Scientist: What surface does this nanobody cover on its target, a luciferase family protein from Deinococcus?

Target: MNSHKMLSAMTQILQSLARWPGVTLNAHRYGGLGVFVEGQELGQLHDCGLLDVSLTTVDRDVLLKEGRVHPHQTFPESGWVTLPLDGIMDVPLAMKALSMAHARVPHLATLQSIRPQEQR

Starting nanobody: EVQLVESGGGLVQAGGSLRLSCVASGIDLSSYFLAWYRQPPGNERDWVATIVADVTIYADSVKGRFTVSRDNAKNTLYLQMNSLEPEDTATYYCWDAKNNIWGQGTLVTVSS

Predicted structure:
């Protein structure tokens, strides 16, 4: 039962990401899918139902206030966050986090800069 | 023990079609997160497509030309490649994300 709800959330996230130009899903050493756009890693989707997202520490602190976002287990002082995917109710927050990562890649020459309307 | 074996590669003319197979043993392919990757000669491995449950997503370079399917009774993942271009020349690998297992690959050569 829980695996079916987790899978539904993961497939909705993947379907949404497929509409983003330039998305790639790179294999990681331990079986997760690295989510990249134009060579920049935005996050990792794990088959256990965890989504890791690469954020600035400022954006991380904004999302941590929502109570369903956790600091990354391995790199808790970084901007990385972890979101559990227990069902489709988790998809909006997951997509918000991924959109923030997409909008705010400060070291990529070709990716978009931070825009005020995407900060919400 | 999980093992993946790709087959169906070969030499094909530009514009042609080819179907690759990935036969799995030791894993039920109805489990999730399967993918196709390819490595062009002298280059790094590139993502081609990922299938999770009934959802498949494709790299931009192959959308509309490549289709992933699977036959659970034969425990086999397929990659149908149409409208092949010389840039599709590569060794093609299937990958099981759960066990992080790769096949040994099958070579596709597209001539002009």
């Amino acid at each position: 039962m829980n695996s079916h709800k987790m899978l539904s959330a993961m497939t909705q996230i993947l379907q949404s990401l497929a509409r983003w130009p330039g998305v790639t899903l790179n294999a990681h050493r331990y079986g997760g899918l690295g989510v990249f756009v134009e060579g920049q890693e935005l996050g990792q989707l794990h088959d256990c139902g965890l989504l890791d997202v690469s954020l600035t520490t400022v954006d991380r602190d904004v999302l941590l206030k929502e109570g369903r976002v956790h600091p990354h287990q391995t790199f808790p002082e970084s901007g990385w966050v972890t979101l559990p995917l227990d069902g489709i109710m988790d998809v909006p927050l997951a997509m918000k986090a991924l959109s923030m990562a997409h909008a705010r890649v400060p070291h990529l020459a070709t990716l978009q800069s931070i825009r005020p309307q995407e900060q919400r | 023990e999980v093992q993946l074996v790709e087959s169906g590669g070969g030499l094909v003319q530009a514009g042609g079609s080819l179907r690759l197979s990935c036969v799995a043993s030791g894993i039920d392919l109805s489990s999730y997160f399967l993918a196709w990757y390819r490595q062009p000669p002298g280059n790094e491995r590139d993502w081609v497509a990922t299938i999770v449950a009934d959802v498949t997503i494709y790299a931009d370079s192959v959308k509309g030309r490549f289709t992933v399917s699977r036959d659970n009774a034969k425990n086999t993942l397929y990659l149908q490649m149409n409208s092949l271009e010389p840039e599709d020349t590569a060794t093609y690998y299937c990958w099981d994300a759960k066990n992080n297992i790769w096949g040994q690959g099958t070579l596709v050569t597209v001539s002009s």

Colleague: It covers an N-terminal helix, the neighbouring strands and loops, and a patch around target Asp47. Numbering is sequential along each chain, not an antibody scheme. All structures and changes in binding here are computed, not measured.

Scientist: Take T50Y/A97L. Binder Thr50 in CDR2 rests on target Leu25, and Ala97 in CDR3 grazes target Gly31.

Colleague: Predicted binding is much weaker, with no reliable pose. Tyrosine may be too bulky against the strand, though the edits aren't separated.

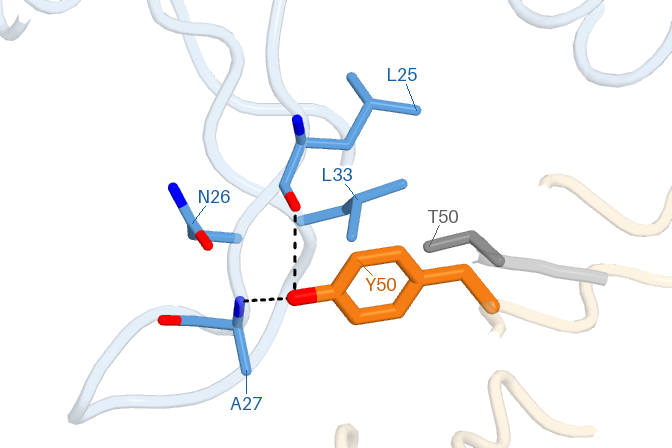
T50Y near target Leu25 and Ala27, with old side chains gray, new ones orange and target residues blue. The close-ups each come from a single predicted structure, whose polar contacts are dashed; a bond that most other predictions lack is treated as absent in the text.

Scientist: What about F33L/K98R? Phe33 in CDR1 touches target Met10, Leu33, Leu45 and Asp47; Lys98 in CDR3 brushes Asp47.

Colleague: Predicted binding is greatly improved, and this becomes the parent. Binder Leu33 contacts only target Leu33, Arg98 lies against target Asp47, and framework Tyr37 gains target Asn26. Arginine's reach may suit the acid, but either edit could be responsible.

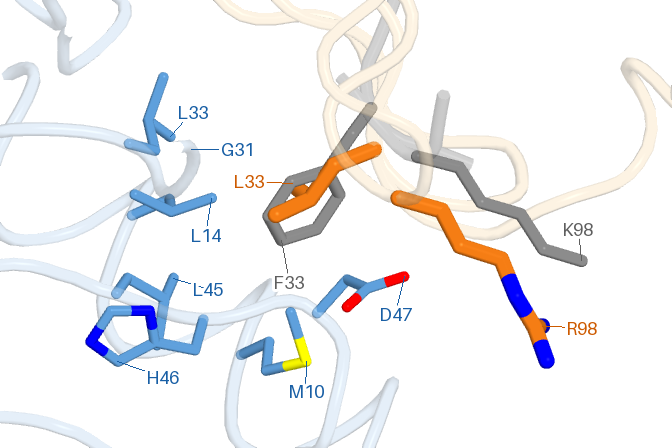
F33L/K98R with target Met10, Leu33 and Asp47.

Scientist: And V52L/A97L? Val52 in CDR2 meets target Thr11 and Leu14, while Ala97 now skims target Gly32.

Colleague: It outperforms the parent in silico, and both edits carry forward. Leu52 covers target Met10 and Leu14, Leu97 meets target Gly32 and Asp47, and Arg98 forms a salt bridge with Asp47. The larger hydrophobes probably fill spare room, which points to T50Y as the earlier problem.

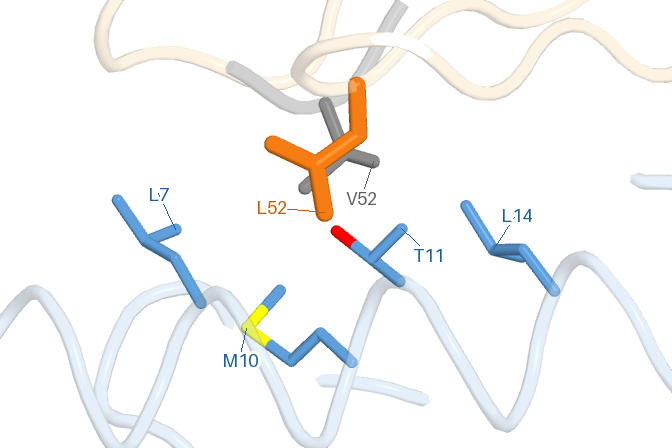
V52L with target Met10, Thr11 and Leu14.

Scientist: In V55N/W95L, Val55 in CDR2 starts on target Thr11 and Gln15, and Trp95 in CDR3 on target Ala27 and Leu33.

Colleague: That scores far below the parent and has no dependable placement. Leucine may leave a gap where the broad ring sat, or asparagine may spoil the helix contact.

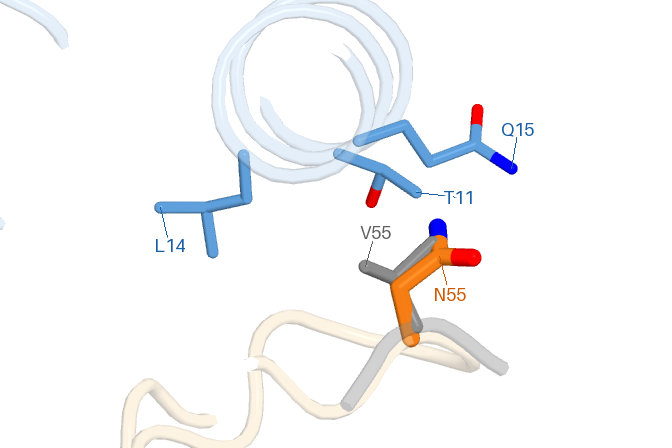
V55N on the parent's pose, beside target Thr11 and Gln15.

Scientist: How does S31E/L33Y/L97Y fare? Ser31 in CDR1 grazes target Leu7, binder Leu33 meets target Leu33, and Leu97 covers target Gly32 and Asp47.

Colleague: By the model, it is far less likely to bind, and its position is uncertain. Two added rings could crowd the interface.

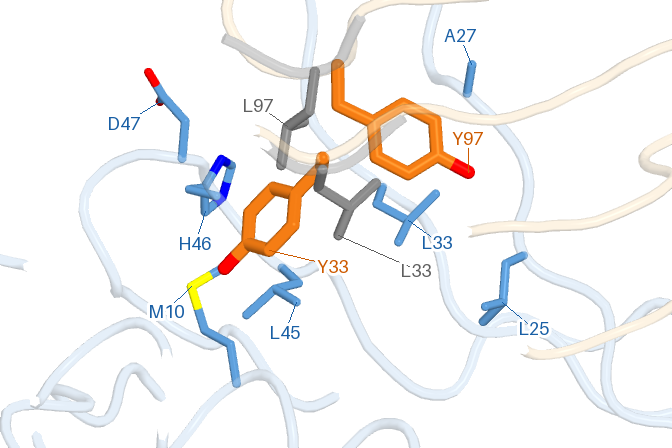
L33Y and L97Y on the parent's pose, near target Leu33 and Asp47.

Scientist: T50N/L97Y changes the residues against target Leu25 and against Gly32 and Asp47.

Colleague: Predicted binding is sharply reduced, without a trustworthy pose. Both failures with Tyr97 suggest limited room there, but each includes other edits.

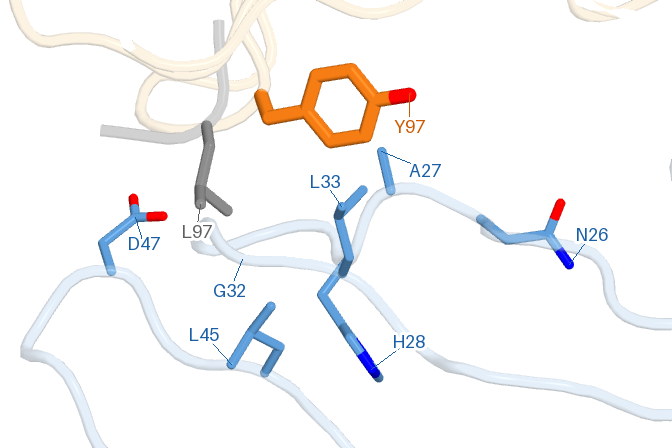
L97Y with target Gly32, Leu33 and Asp47.

Scientist: What of D28G/S31R/I57V? Asp28 in CDR1 has no lasting contact, Ser31 brushes target Leu7, and Ile57 in CDR2 touches target Ala18 and Leu25.

Colleague: It underperforms badly in silico. The binder shifts: Val57 touches target Leu14 and Ala18, Gly28 and Arg31 hold no stable contact, and Arg98 loses its packing on target Asp47. A shorter side chain or a looser CDR1 might alter the seating.

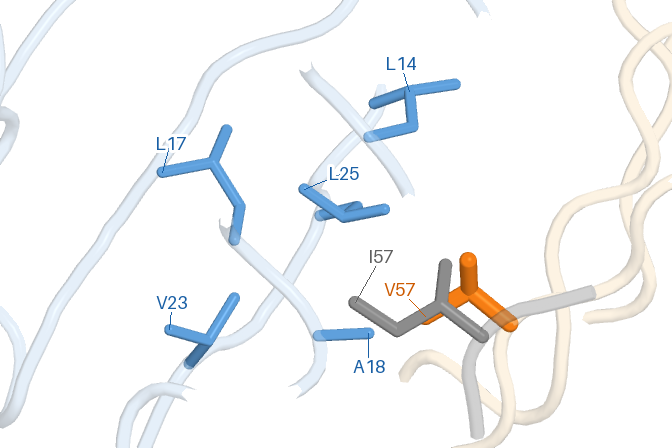
I57V with target Leu14, Ala18 and Leu25.

Scientist: Consider L33F/T50N/N100D. Binder Leu33 and Thr50 meet target Leu33 and Leu25. Asn100 in CDR3 hydrogen-bonds to the target's Arg29 backbone and rests on Gly31.

Colleague: Predicted binding is far weaker, and no pose is credible. Aspartate lacks asparagine's side-chain hydrogen-bond donor, which may matter, although Asn50 also featured in an earlier loss.

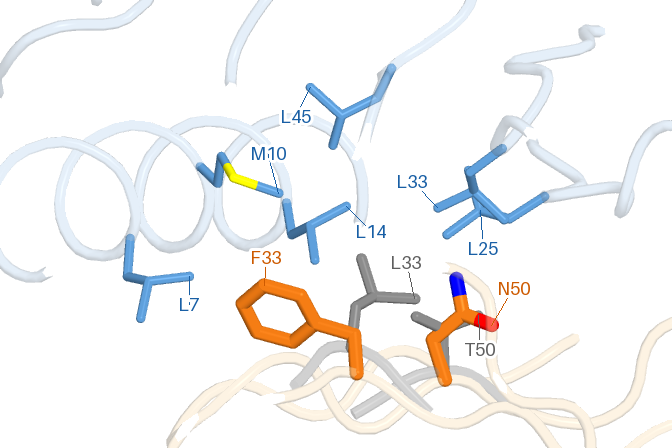
L33F and T50N on the parent's pose, near target Leu25 and Leu33.

Scientist: And S31G/V55I/L97V? Ser31 skims target Leu7, Val55 meets target Thr11 and Gln15, and Leu97 meets target Gly32 and Asp47.

Colleague: Modest as the edits are, it scores well below the parent, with no convincing pose. Valine may fall short of leucine's reach, but the cause is unresolved.

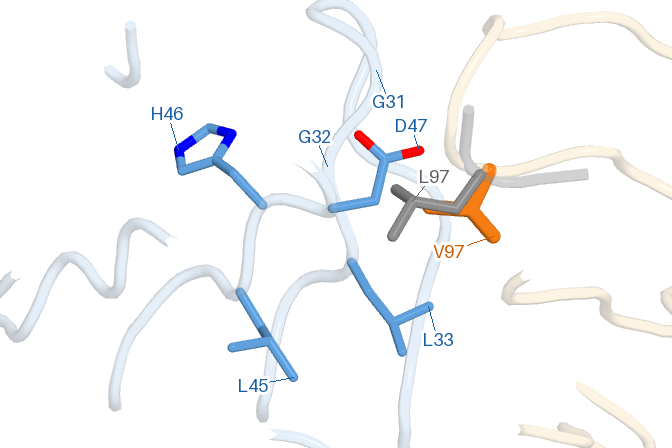
L97V with target Gly32 and Asp47.

Scientist: L52A/V55Y alters two helix contacts, Leu52 on target Met10 and Leu14, and Val55 on Thr11 and Gln15.

Colleague: The model finds it much less likely to bind and cannot place it reliably. Alanine probably gives up hydrophobic burial, and tyrosine may not fit nearby.

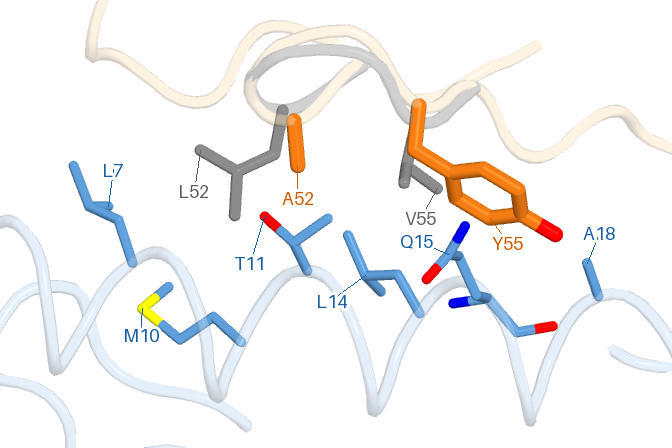
L52A/V55Y on the parent's pose, beside target Met10, Leu14 and Gln15.

Scientist: What happens with I57H/L97G/N100Y? Ile57 touches target Ala18 and Leu25, Leu97 target Gly32 and Asp47, and Asn100 target Arg29 and Gly31.

Colleague: There is a large reduction in predicted binding, and no settled pose. Two aliphatic side chains and an amide go at once, and any could matter.

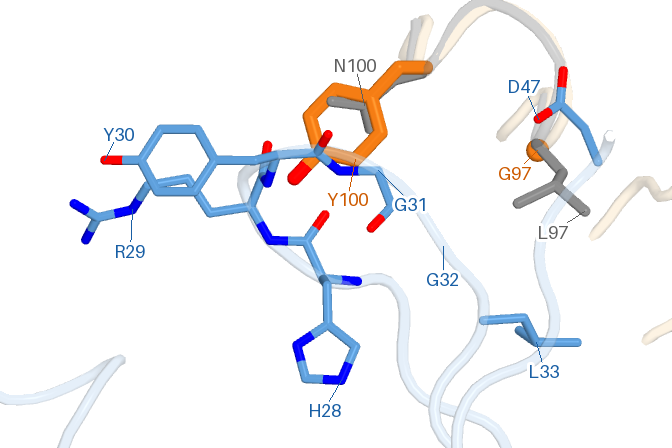
L97G and N100Y on the parent's pose, near target Arg29, Gly31 and Asp47.

Scientist: How about T50I/V55Q, with Thr50 on target Leu25 and Val55 on target Thr11 and Gln15?

Colleague: This falls far below the parent in silico, its placement again doubtful. Both replacements are longer, so these sites may need compact side chains.

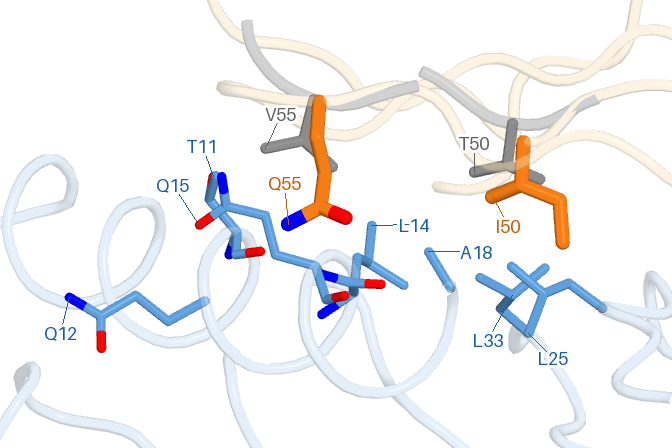
T50I/V55Q on the parent's pose, near target Thr11, Gln15 and Leu25.

Scientist: S31V/T50K replaces the light touch on target Leu7 and the contact with target Leu25.

Colleague: Predicted binding is greatly reduced, with no reliable arrangement. Burying lysine's charge against leucine is probably costly. Every replacement of Thr50 so far accompanies a loss, though never as a lone edit.

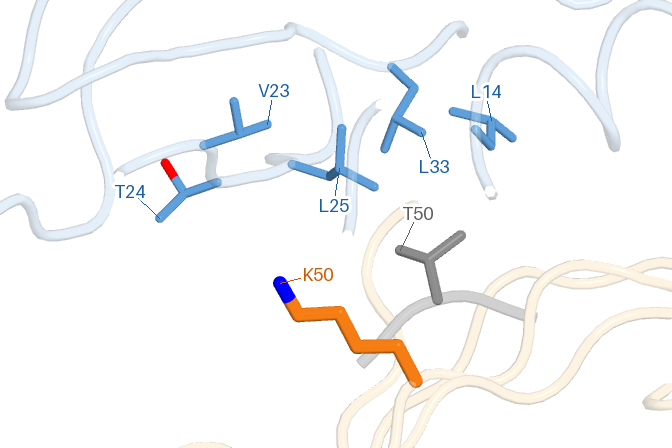
T50K with target Leu14 and Leu25.

Scientist: And S31R/Y32R/A53L? Ser31 grazes target Leu7, Tyr32 in CDR1 has no persistent contact in this parent, and Ala53 in CDR2 brushes target Thr11.

Colleague: Predicted binding is stronger, making this the new parent. Arg31 hydrogen-bonds to target His4 and lies on Leu7, Leu53 covers target Leu7 and Thr11, and Arg32 makes no lasting contact. Wider coverage of the helix plausibly helps. S31R also appeared in a losing variant, so its value may depend on the other edits.

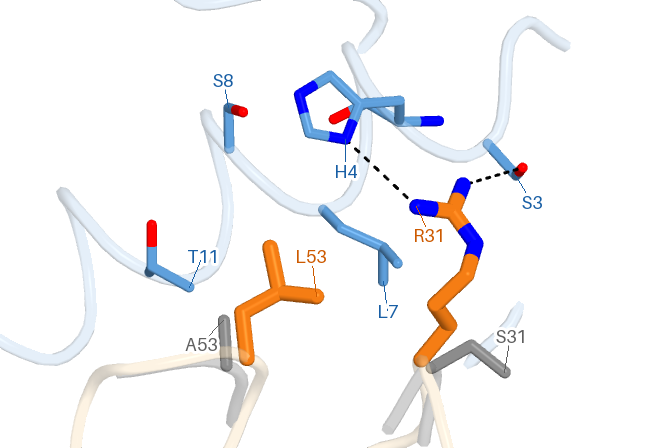
S31R and A53L with target His4, Leu7 and Thr11.

Scientist: What about L33D/I57L? Binder Leu33 meets target Leu33, and Ile57 now touches target Leu14, Ala18 and Leu25.

Colleague: It underperforms the parent by a wide margin in silico, in a different pose. Asp33 hydrogen-bonds to target Ser16 and Trp20 and forms a salt bridge with Arg19, while Leu57 lands on target Ile88, Met89 and Pro92. The original hydrophobic patch probably disfavors a buried acid.

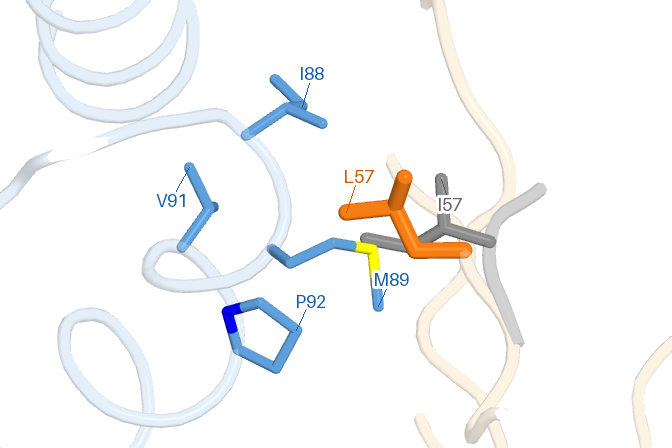
I57L near target Ile88, Met89 and Pro92, with the parent laid onto the variant's pose.

Scientist: In L52W/L97K, Leu52 starts against target Leu7, Met10, Thr11 and Leu14, and Leu97 against target Gly32 and Asp47.

Colleague: Binding is much less likely by the model, which finds no secure pose. Tryptophan may overfill the helix contact, and lysine may add little with Arg98 already paired to target Asp47.

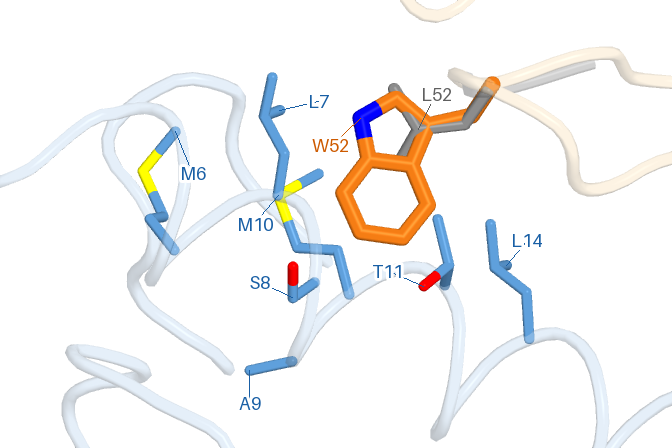
L52W on the parent's pose, beside target Leu7, Met10 and Leu14.

Scientist: And R98L/N100T? Arg98 has the salt bridge to target Asp47, and Asn100 bonds to the target's Arg29 backbone and touches Gly31.

Colleague: Predicted binding is much weaker. Leu98 still touches target Asp47 but cannot pair with its charge, and Thr100 only skims target Arg29, Tyr30 and Gly31. Leu97 gains target Leu33, which apparently doesn't offset losing both polar links.

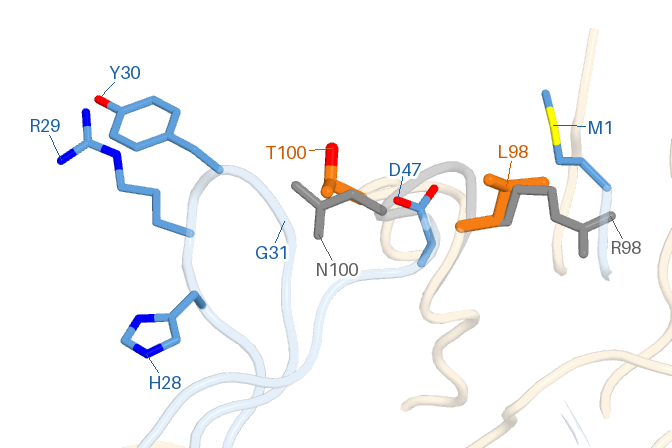
R98L/N100T with target Arg29, Gly31 and Asp47.

Scientist: Which design comes out best overall?

Colleague: The one carrying S31R/Y32R/F33L/V52L/A53L/A97L/K98R. Its predicted binding is far stronger than the starting nanobody's, and its interface is modelled with confidence.

Final nanobody: EVQLVESGGGLVQAGGSLRLSCVASGIDLSRRLLAWYRQPPGNERDWVATILLDVTIYADSVKGRFTVSRDNAKNTLYLQMNSLEPEDTATYYCWDLRNNIWGQGTLVTVSS

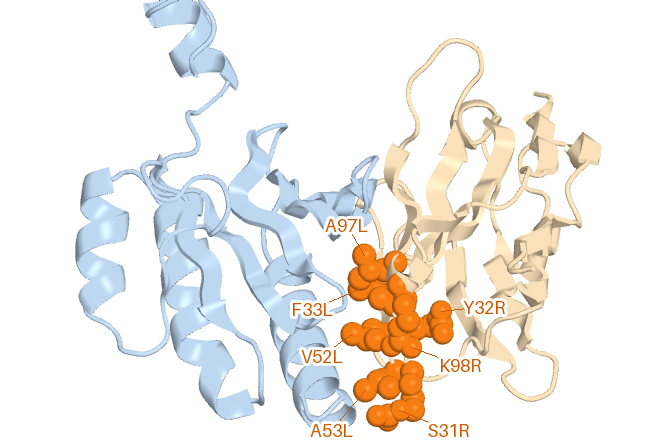
The final complex, target pale blue and binder pale orange, with side chains that differ from the start as orange spheres.

Scientist: So what does this target want from a binder?

Colleague: Along its helix, the predictions favor aliphatic side chains, the binder's Leu52, Leu53, Val55 and Ile57, with Arg31 reaching target His4. Over the strands they favor binder Leu33, a compact Thr50, and the rings of Trp47, Trp95 and Trp102, with Tyr37 hydrogen-bonding to the target backbone at Leu25 and Ala27. At the loops they favor binder Leu97 for packing, Arg98 for target Asp47's charge, and Asn100 for the target's Arg29 backbone.

Since the edits come in groups, the cautions are inferences. The predictions argue against larger residues at binder position 50, aromatics at 52, 55 or 97, shrinking 52 or 95, an acid at 33, and giving up the polar links at 98 and 100.